A minibinder against the dehydratase FabZ

The target was 3-hydroxyacyl-[acyl-carrier-protein] dehydratase FabZ from Gammaproteobacteria.

Target sequence: MAIELDILKIQALLPHRYPFLLVDKVIACEAGSRLLAIKNVTYSEPFFEGYFPNKPIMSGVLILEAMAQTAGLLGFESAGGKPKDIICYLVGIDKAKFKRPVVPGDQLMIEARFLKHKHNLWLYECQASVDGKFVASAEIRYATVLLNLSKHKKGR

Starting binder sequence: DEITKLFIKMIAKRVYLLYKNGNAVVETQILGGRRYLFVAEGDRVVVKRENDDGSFEEVYVYDESSDQ

Here is the predicted structure of the unmutated complex.
Amino acid sequence: MAIELDILKIQALLPHRYPFLLVDKVIACEAGSRLLAIKNVTYSEPFFEGYFPNKPIMSGVLILEAMAQTAGLLGFESAGGKPKDIICYLVGIDKAKFKRPVVPGDQLMIEARFLKHKHNLWLYECQASVDGKFVASAEIRYATVLLNLSKHKKGR
Amino acid sequence: DEITKLFIKMIAKRVYLLYKNGNAVVETQILGGRRYLFVAEGDRVVVKRENDDGSFEEVYVYDESSDQ
């Protein structure tokens, strides 16, 4: 696993931008198999703008979004880049588990693994950890849709 | 603000997908200094903002037709 992606390469693969682009770096990728990404959690993020007395915690839904972005990176990197004629929709989140809180100063390590695809549906398993300790996991399901050709077969 | 609105839409969709697949979900998030509740209600997610007096105001609804 020798592939690393900086934020500029990530932006070439994902349409997300500030403040929705949550993945900071890809540190490993085995195309068609798995990808390992980093999300650094900082207090300056807009979702920590606080109402007292709450302790700032990154919500589980935001952790799921970071997982979904990591799965998307695996999918696009495995395809050799972002296809111009295909839209990917997040269509399912299954088997979500949350065990540990995530706070400012944490580094989320997020691994996405390809599970299967059938027709236009793509299934990934994602796991997140901090300091080697399990934080969360989920199965992420994407659907692909052709923009210009509703019935023609295209190479993937 | 516009950032808050975009986070509301993103979070509401994730709550909807979790609920649709059998997970019971009520999500609380602080955005722009205010508390928001994301509540699954039937086939939709209703987003409510806490006002200064502690009451909640509906500010967004996500359903199947919202995914554009």
């Amino acid at each position: 696993m020798a592939i690393e992606l900086d934020i500029l390469k990530i932006q070439a693969l994902l349409p997300h931008r500030y403040p929705f682009l949550l993945v900071d770096k890809v540190i490993a990728c085995e195309a068609g198999s798995r990808l390992l990404a980093i999300k650094n959690v900082t207090y300056s993020e807009p979702f920590f703008e606080g109402y007292f007395p709450n302790k700032p915690i990154m919500s589980g839904v935001l952790i799921l979004e970071a997982m979904a972005q990591t799965a998307g990176l695996l999918g696009f990197e495995s395809a050799g880049g972002k296809p111009k004629d295909i839209i990917c929709y997040l269509v399912g989140i299954d088997k979500a588990k949350f065990k540990r809180p995530v706070v400012p100063g944490d580094q989320l390590m997020i691994e996405a693994r390809f599970l299967k695809h059938k027709h236009n549906l793509w299934l990934y398993e994602c796991q997140a950890s901090v300091d080697g300790k399990f934080v969360a996991s989920a199965e992420i399901r994407y659907a692909t849709v052709l923009l210009n050709l509703s019935k023609h077969k295209k190479g993937r | 603000d516009e950032i808050t609105k975009l986070f509301i839409k993103m979070i509401a969709k994730r709550v909807y997908l979790l609920y649709k697949n059998g997970n019971a979900v009520v999500e609380t998030q602080i955005l722009g200094g205010r508390r928001y509740l994301f509540v699954a209600e039937g086939d939709r997610v209703v987003v409510k903002r806490e006002n200064d007096d502690g009451s909640f105001e509906e500010v967004y609804v996500y359903d199947e037709s919202s995914d554009q």

All structures and effects on binding were computed by a predictive model, and none was measured.

The first trial made the change Gln29→His in the binder's first strand, and the predicted verdict was essentially unchanged binding. Glutamine had formed a hydrogen bond with target Ser59, whereas histidine lay against target Val61. The new contact may have offset the lost one. The starting design remained the parent, the design on which further changes were made.

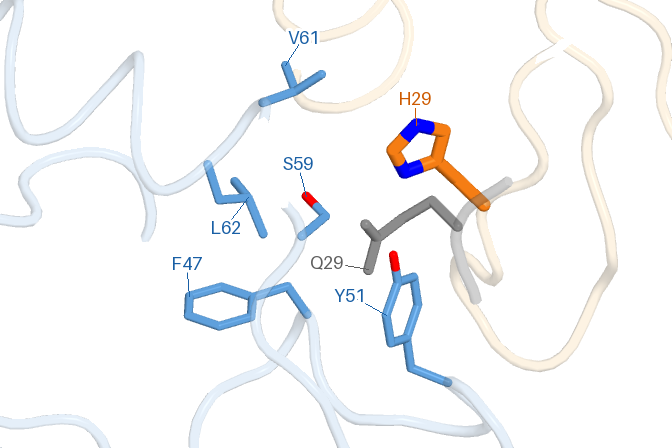
Gln29→His near target Phe47, Ser59 and Val61, with the old side chain gray, the new one orange and target residues blue. These views use one predicted model apiece and draw its polar contacts as dashes; the text follows the consensus of the predictions, so the two can differ.

With Leu6→Gln/Asn23→Gln present, the binder's hold was expected to tighten. Position 6, in the first helix, touched target Phe20 either way. In the loop after that helix, Asn23 had lacked a steady partner, but Gln23 rested on target Ala96 and hydrogen-bonded to the backbone there and at Lys95. Its extra methylene plausibly supplied the reach, although neither change was tested alone. This variant became the parent.

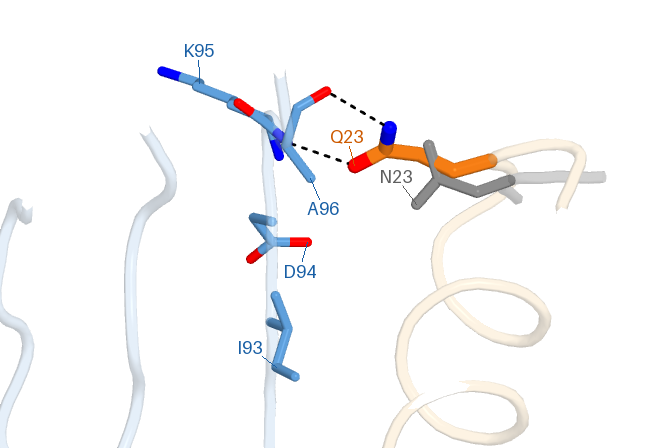
Asn23→Gln beside target Asp94, Lys95 and Ala96.

With Leu18→Arg/Gly32→Ser, the modelled binder appeared to bind far less tightly. Leu18, on the first helix, had nestled against target Leu64 and Ile93, while loop residue Gly32 only grazed target Glu49. The variant could not be placed reliably, so its contacts were unknown. Burying a charge among aliphatic side chains is costly, and the loop may also have needed glycine's flexibility.

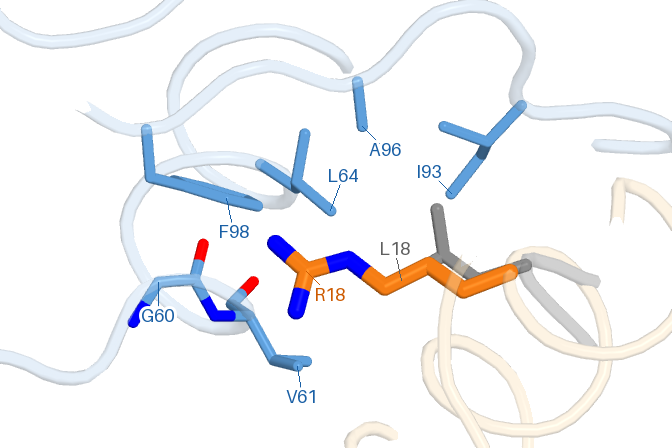
Leu18→Arg, laid onto the parent's pose, near target Val61, Leu64 and Ile93.

Next to the parent, the Leu18→Ile/Gln23→Glu variant was predicted to bind worse. Isoleucine still reached target Leu64 and Ile93, but Glu23 lost touch with target Lys95 and Ala96, perhaps because a carboxylate cannot donate hydrogen bonds as an amide does. Elsewhere, binder Asn21 and Glu27 lost their respective hydrogen bonds to target Asp94 and Ser59, and binder Leu31 left target Phe47.

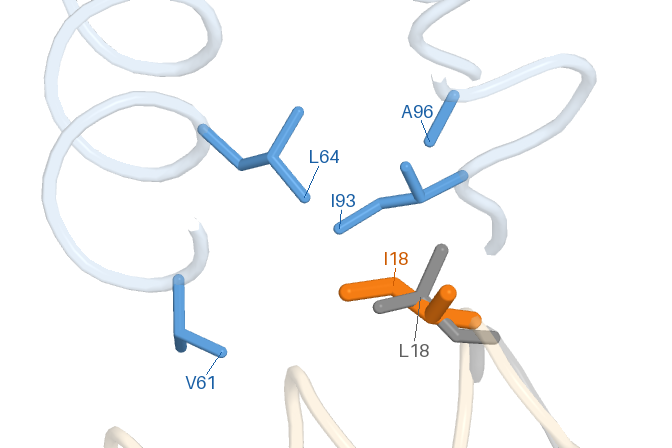
Leu18→Ile near target Leu64, Ile93 and Ala96.

With Val15→Ile/Ile30→Phe installed, the design was computed to be a roughly equivalent binder. Ile15 made fuller contact with target Val61 than valine had, and Phe30 met the same target residues as isoleucine, Gly50 and Tyr51. The added hydrophobic bulk brought no evident advantage, and the parent was kept.

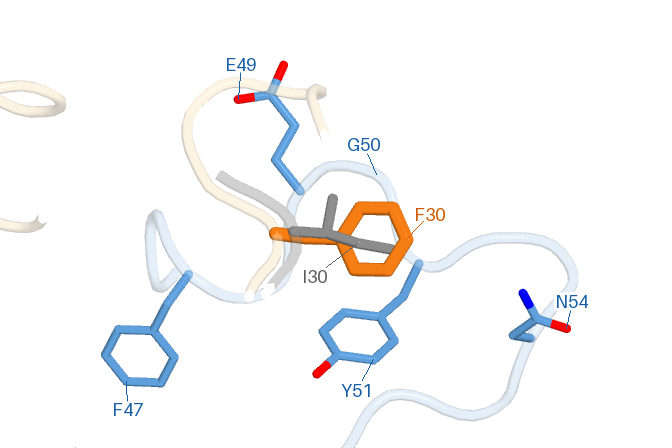
Ile30→Phe beside target Glu49, Gly50 and Tyr51.

Met10→Asn/Gln29→Ser was predicted to be a large setback. Met10 had extended from the helix to lie along target Glu65, and in this parent Gln29 hydrogen-bonded to target Ser59 and the backbone of Phe47. No dependable arrangement emerged for the variant. Both replacements were shorter and may have fallen short of those partners.

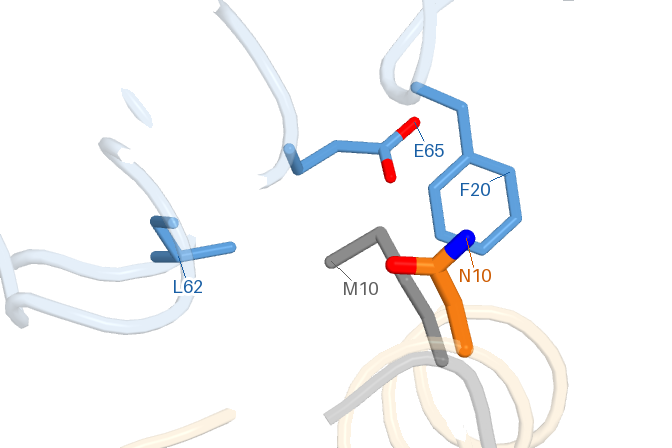
Met10→Asn near target Phe20, Leu62 and Glu65.

For Gln23→Asn/Leu31→Ala, the computed verdict was reduced binding. Asn23 gave up the backbone hydrogen bonds to target Lys95 and Ala96, and Ala31 no longer reached target Phe47. Binder Phe7 and Leu18 also shed contacts, while Ile30 gained one with target Glu49 and Lys20 came near the like charge of target Arg141. The result fitted a role for glutamine's length without isolating it.

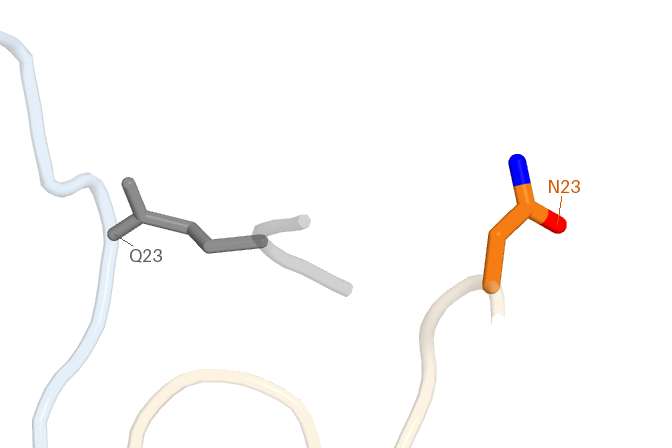
Gln23→Asn, with the parent laid onto the variant's pose and no target residue close enough to draw.

Given Tyr16→Phe/Asn21→Ser/Gln29→Phe, the binder's grip was predicted to tighten. Phe29 exchanged glutamine's hydrogen bonds for packing against target Phe47, Ser59 and Leu62, a largely nonpolar patch suited to a ring. Position 16 had no steady contact in either form, and Ser21 lost asparagine's hydrogen bonds to target Ile93 and Asp94.

Neighbouring contacts shifted too. The backbones of binder Gly32 and Gly33 gained hydrogen bonds to target Glu49, and Ile30 traded target Tyr51 for Glu49, while Gln23 lost its bond to target Lys95 and Leu31 parted from target Phe47. The gain could have come from the ring, the loop or both. All three changes passed into the new parent.

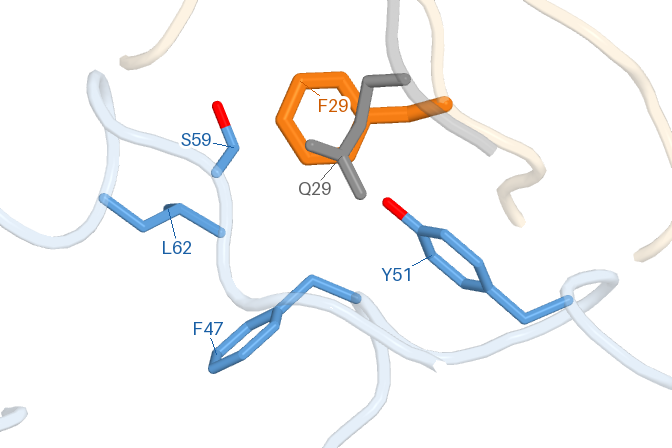
Gln29→Phe among target Phe47, Tyr51, Ser59 and Leu62.

With Gln6→Met/Ile30→Tyr, the binder appeared in the prediction to bind less tightly. Methionine kept the contact with target Phe20, whereas position 30 moved from target Glu49 and Gly50 to Gly50 and Tyr51. Leaving Glu49 may have mattered, but these small differences did not clearly explain the loss.

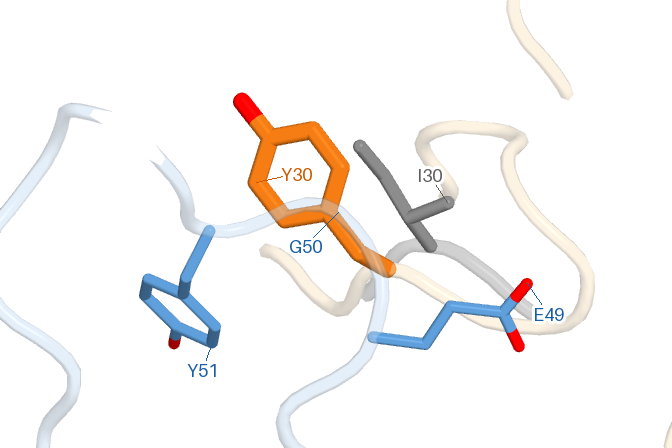
Ile30→Tyr beside target Glu49, Gly50 and Tyr51.

Compared with the parent, the Met10→Phe variant was computed to bind far worse. The ring met target Phe20 instead of Glu65, and binder Lys13 lost its contact with target Leu90. Since this change stood alone, it suggested that hydrophobicity was not enough at position 10. A long, flexible side chain probably fitted where a rigid ring could not.

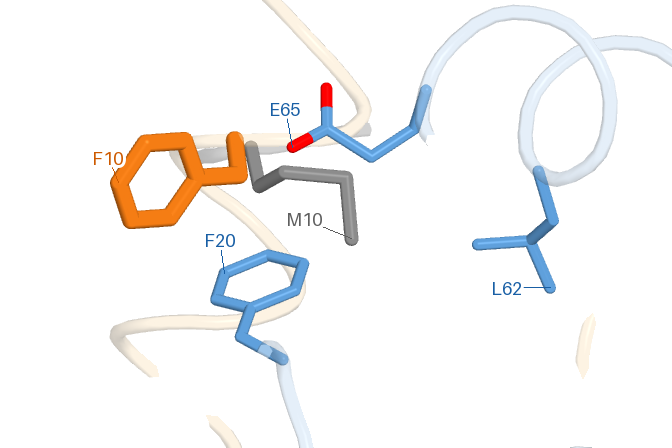
Met10→Phe near target Phe20, Leu62 and Glu65.

Carrying Ile11→Val/Phe29→His, the design was expected to prove about an equivalent binder. His29 only brushed target Ser59 and Leu62 and no longer met Phe47. However, Val11 engaged target Val61 more fully than isoleucine had, binder Arg14 reached target Leu90, and binder Glu27 bonded to the backbone of target Val61. These gains may have compensated, or phenylalanine may have mattered less than its contacts implied. The parent stayed as it was.

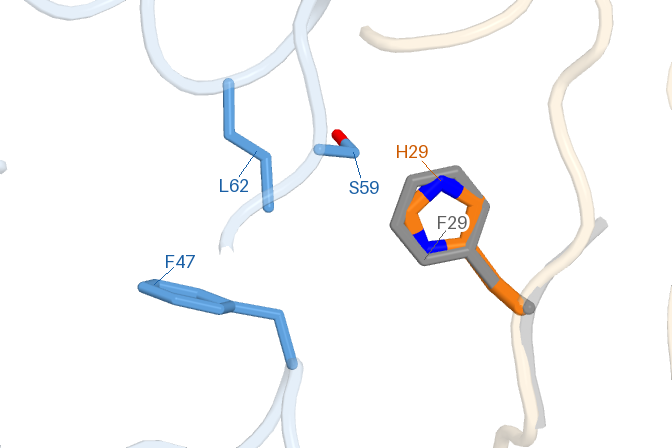
Phe29→His near target Phe47, Ser59 and Leu62.

Phe7→Arg/Leu17→Ile/Asp67→Glu was, by prediction, a severe setback. Phe7 had sat against target Pro19, Phe20 and Pro46, Leu17 had spanned the target strand from Leu90 to Ile93, and Asp67 had scarcely reached target Tyr89. The variant's position on the target was uncertain. A charge in the nonpolar site of Phe7 was a plausible cause, though a β-branched residue at 17 could also have disturbed the fit.

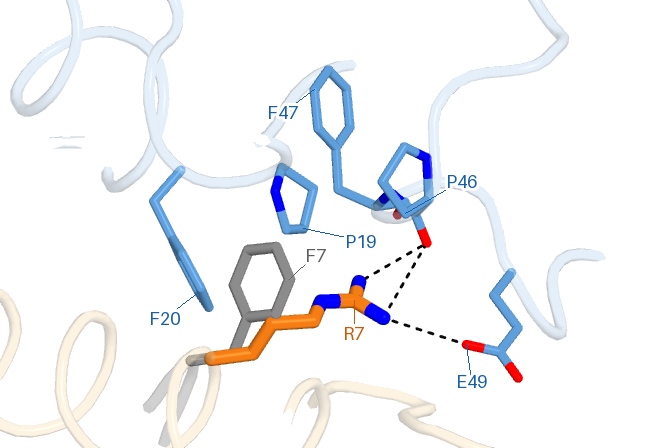
Phe7→Arg near target Pro19, Phe20, Pro46 and Phe47.

On Glu27→Gly/Gly33→Tyr, the predicted verdict was greatly reduced binding. Glu27 had hydrogen-bonded to target Ser59 and leaned on Val61, while the backbone of Gly33 had bonded to target Glu49. The model found no convincing placement for the variant. Glycine at 27 removed a contacting side chain and may have weakened the strand, and tyrosine may have strained the loop.

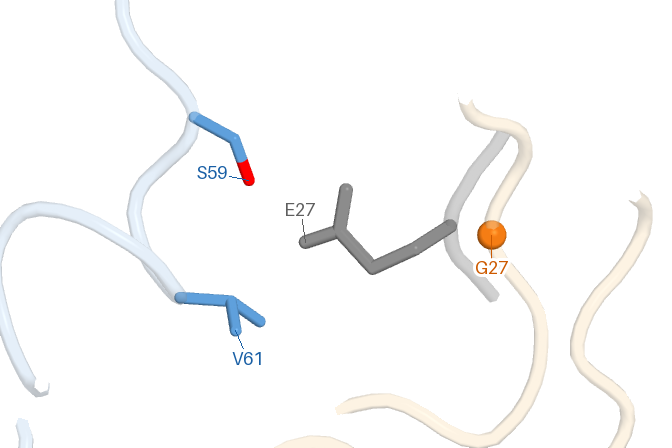
Glu27→Gly, laid onto the parent's pose, beside target Ser59 and Val61.

With Arg14→Leu in place, the binder's hold was expected to strengthen. Arginine had touched target Val61 and formed a salt bridge with Glu65. Leucine made van der Waals contact with both, and binder Phe29 now reached target Val61 as well. A partly buried salt bridge may fail to repay the cost of stripping water from its charges, which could explain why a nonpolar, helix-favoring residue did better. The variant became the parent.

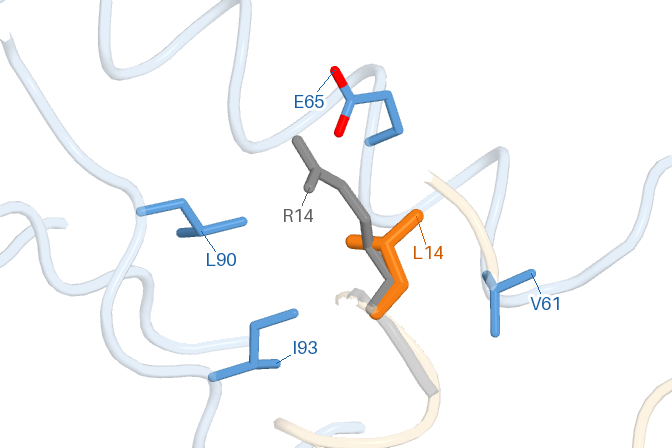
Arg14→Leu among target Val61, Glu65, Leu90 and Ile93.

With Phe7→Glu, the modelled binder appeared to hold the target far less tightly. Glutamate kept target Phe20 but lost Pro19 and Pro46. Farther away, binder Glu27 lost its bond to target Ser59, and Ile30 separated from target Glu49. This single change suggested that the cluster of target rings needed a nonpolar partner.

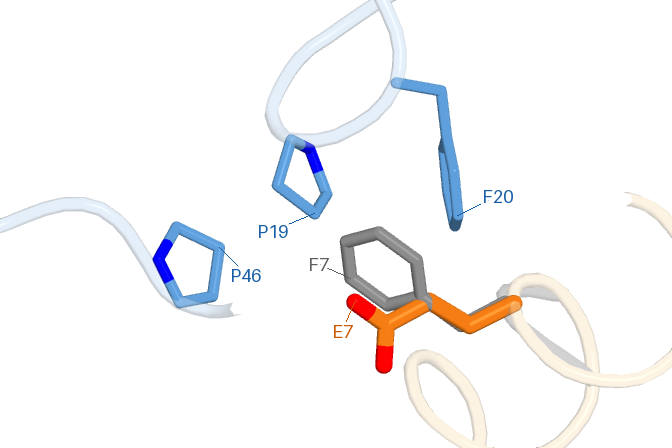
Phe7→Glu near target Pro19, Phe20 and Pro46.

Beside the parent, the Thr4→Val/Phe7→Met/Val61→Ser variant was predicted to bind worse. Met7 retained target Phe20 and Pro46 but exchanged Pro19 for Phe47. Binder positions 4 and 61 had no lasting target contact before or after. Methionine may have matched the site less well than a flat ring, or serine may have unsettled the binder's fourth strand.

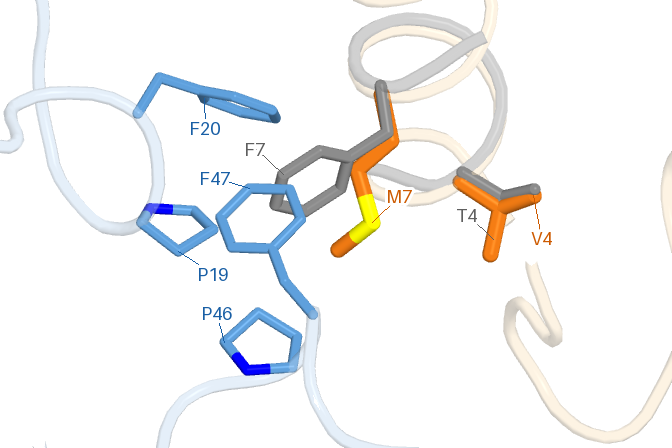
Phe7→Met and Thr4→Val, with target Pro19, Phe20, Pro46 and Phe47.

With Thr4→Val alone, the design was computed to be a comparable binder. Neither residue engaged the target steadily, and the change was not kept. The preceding loss therefore probably arose at binder position 7, position 61 or both.

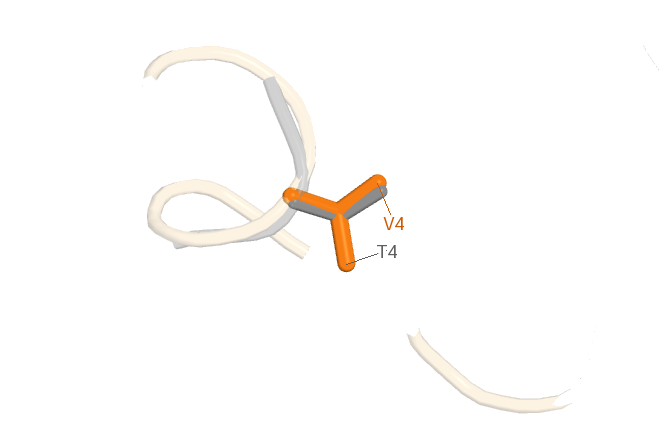
Thr4→Val, with no target residue close enough to draw.

The best design overall carried Leu6→Gln/Arg14→Leu/Tyr16→Phe/Asn21→Ser/Asn23→Gln/Gln29→Phe. It was predicted to bind far better than the starting design, and its interface was modelled with confidence.

Final binder sequence: DEITKQFIKMIAKLVFLLYKSGQAVVETFILGGRRYLFVAEGDRVVVKRENDDGSFEEVYVYDESSDQ

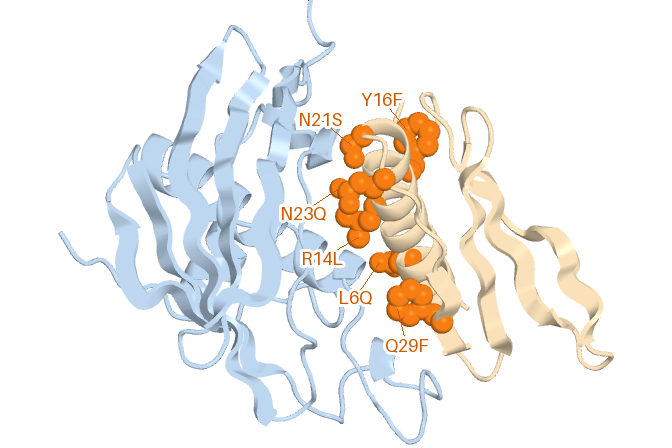
The final complex, with the target pale blue, the binder pale orange and the side chains that differ from the start as orange spheres.

The predictions favored a binder helix with a well-fitted nonpolar face: phenylalanine at 7 against target Pro19, Phe20 and Pro46, flexible methionine at 10 along target Glu65, and leucine at 14 over target Val61 and Glu65, even at the price of a salt bridge. Leucines at 17 and 18 continued that face onto the target's Leu90 to Ile93 strand and Leu64.

Beyond the helix, where the evidence came mostly from combined changes, they favored glutamine at 23 to reach the target backbone at Ala96, glutamate at 27 for target Ser59, and isoleucine at 30 with glycines at 32 and 33 beside target Glu49. Position 29 suited phenylalanine near target Phe47 and Leu62, though histidine was tolerated. The predictions argued most directly against a negative charge at 7 and a bulky ring at 10. Less directly, they argued against arginine at 7 or 18, shorter side chains at 10, 23 or 27, and replacement of the loop glycines.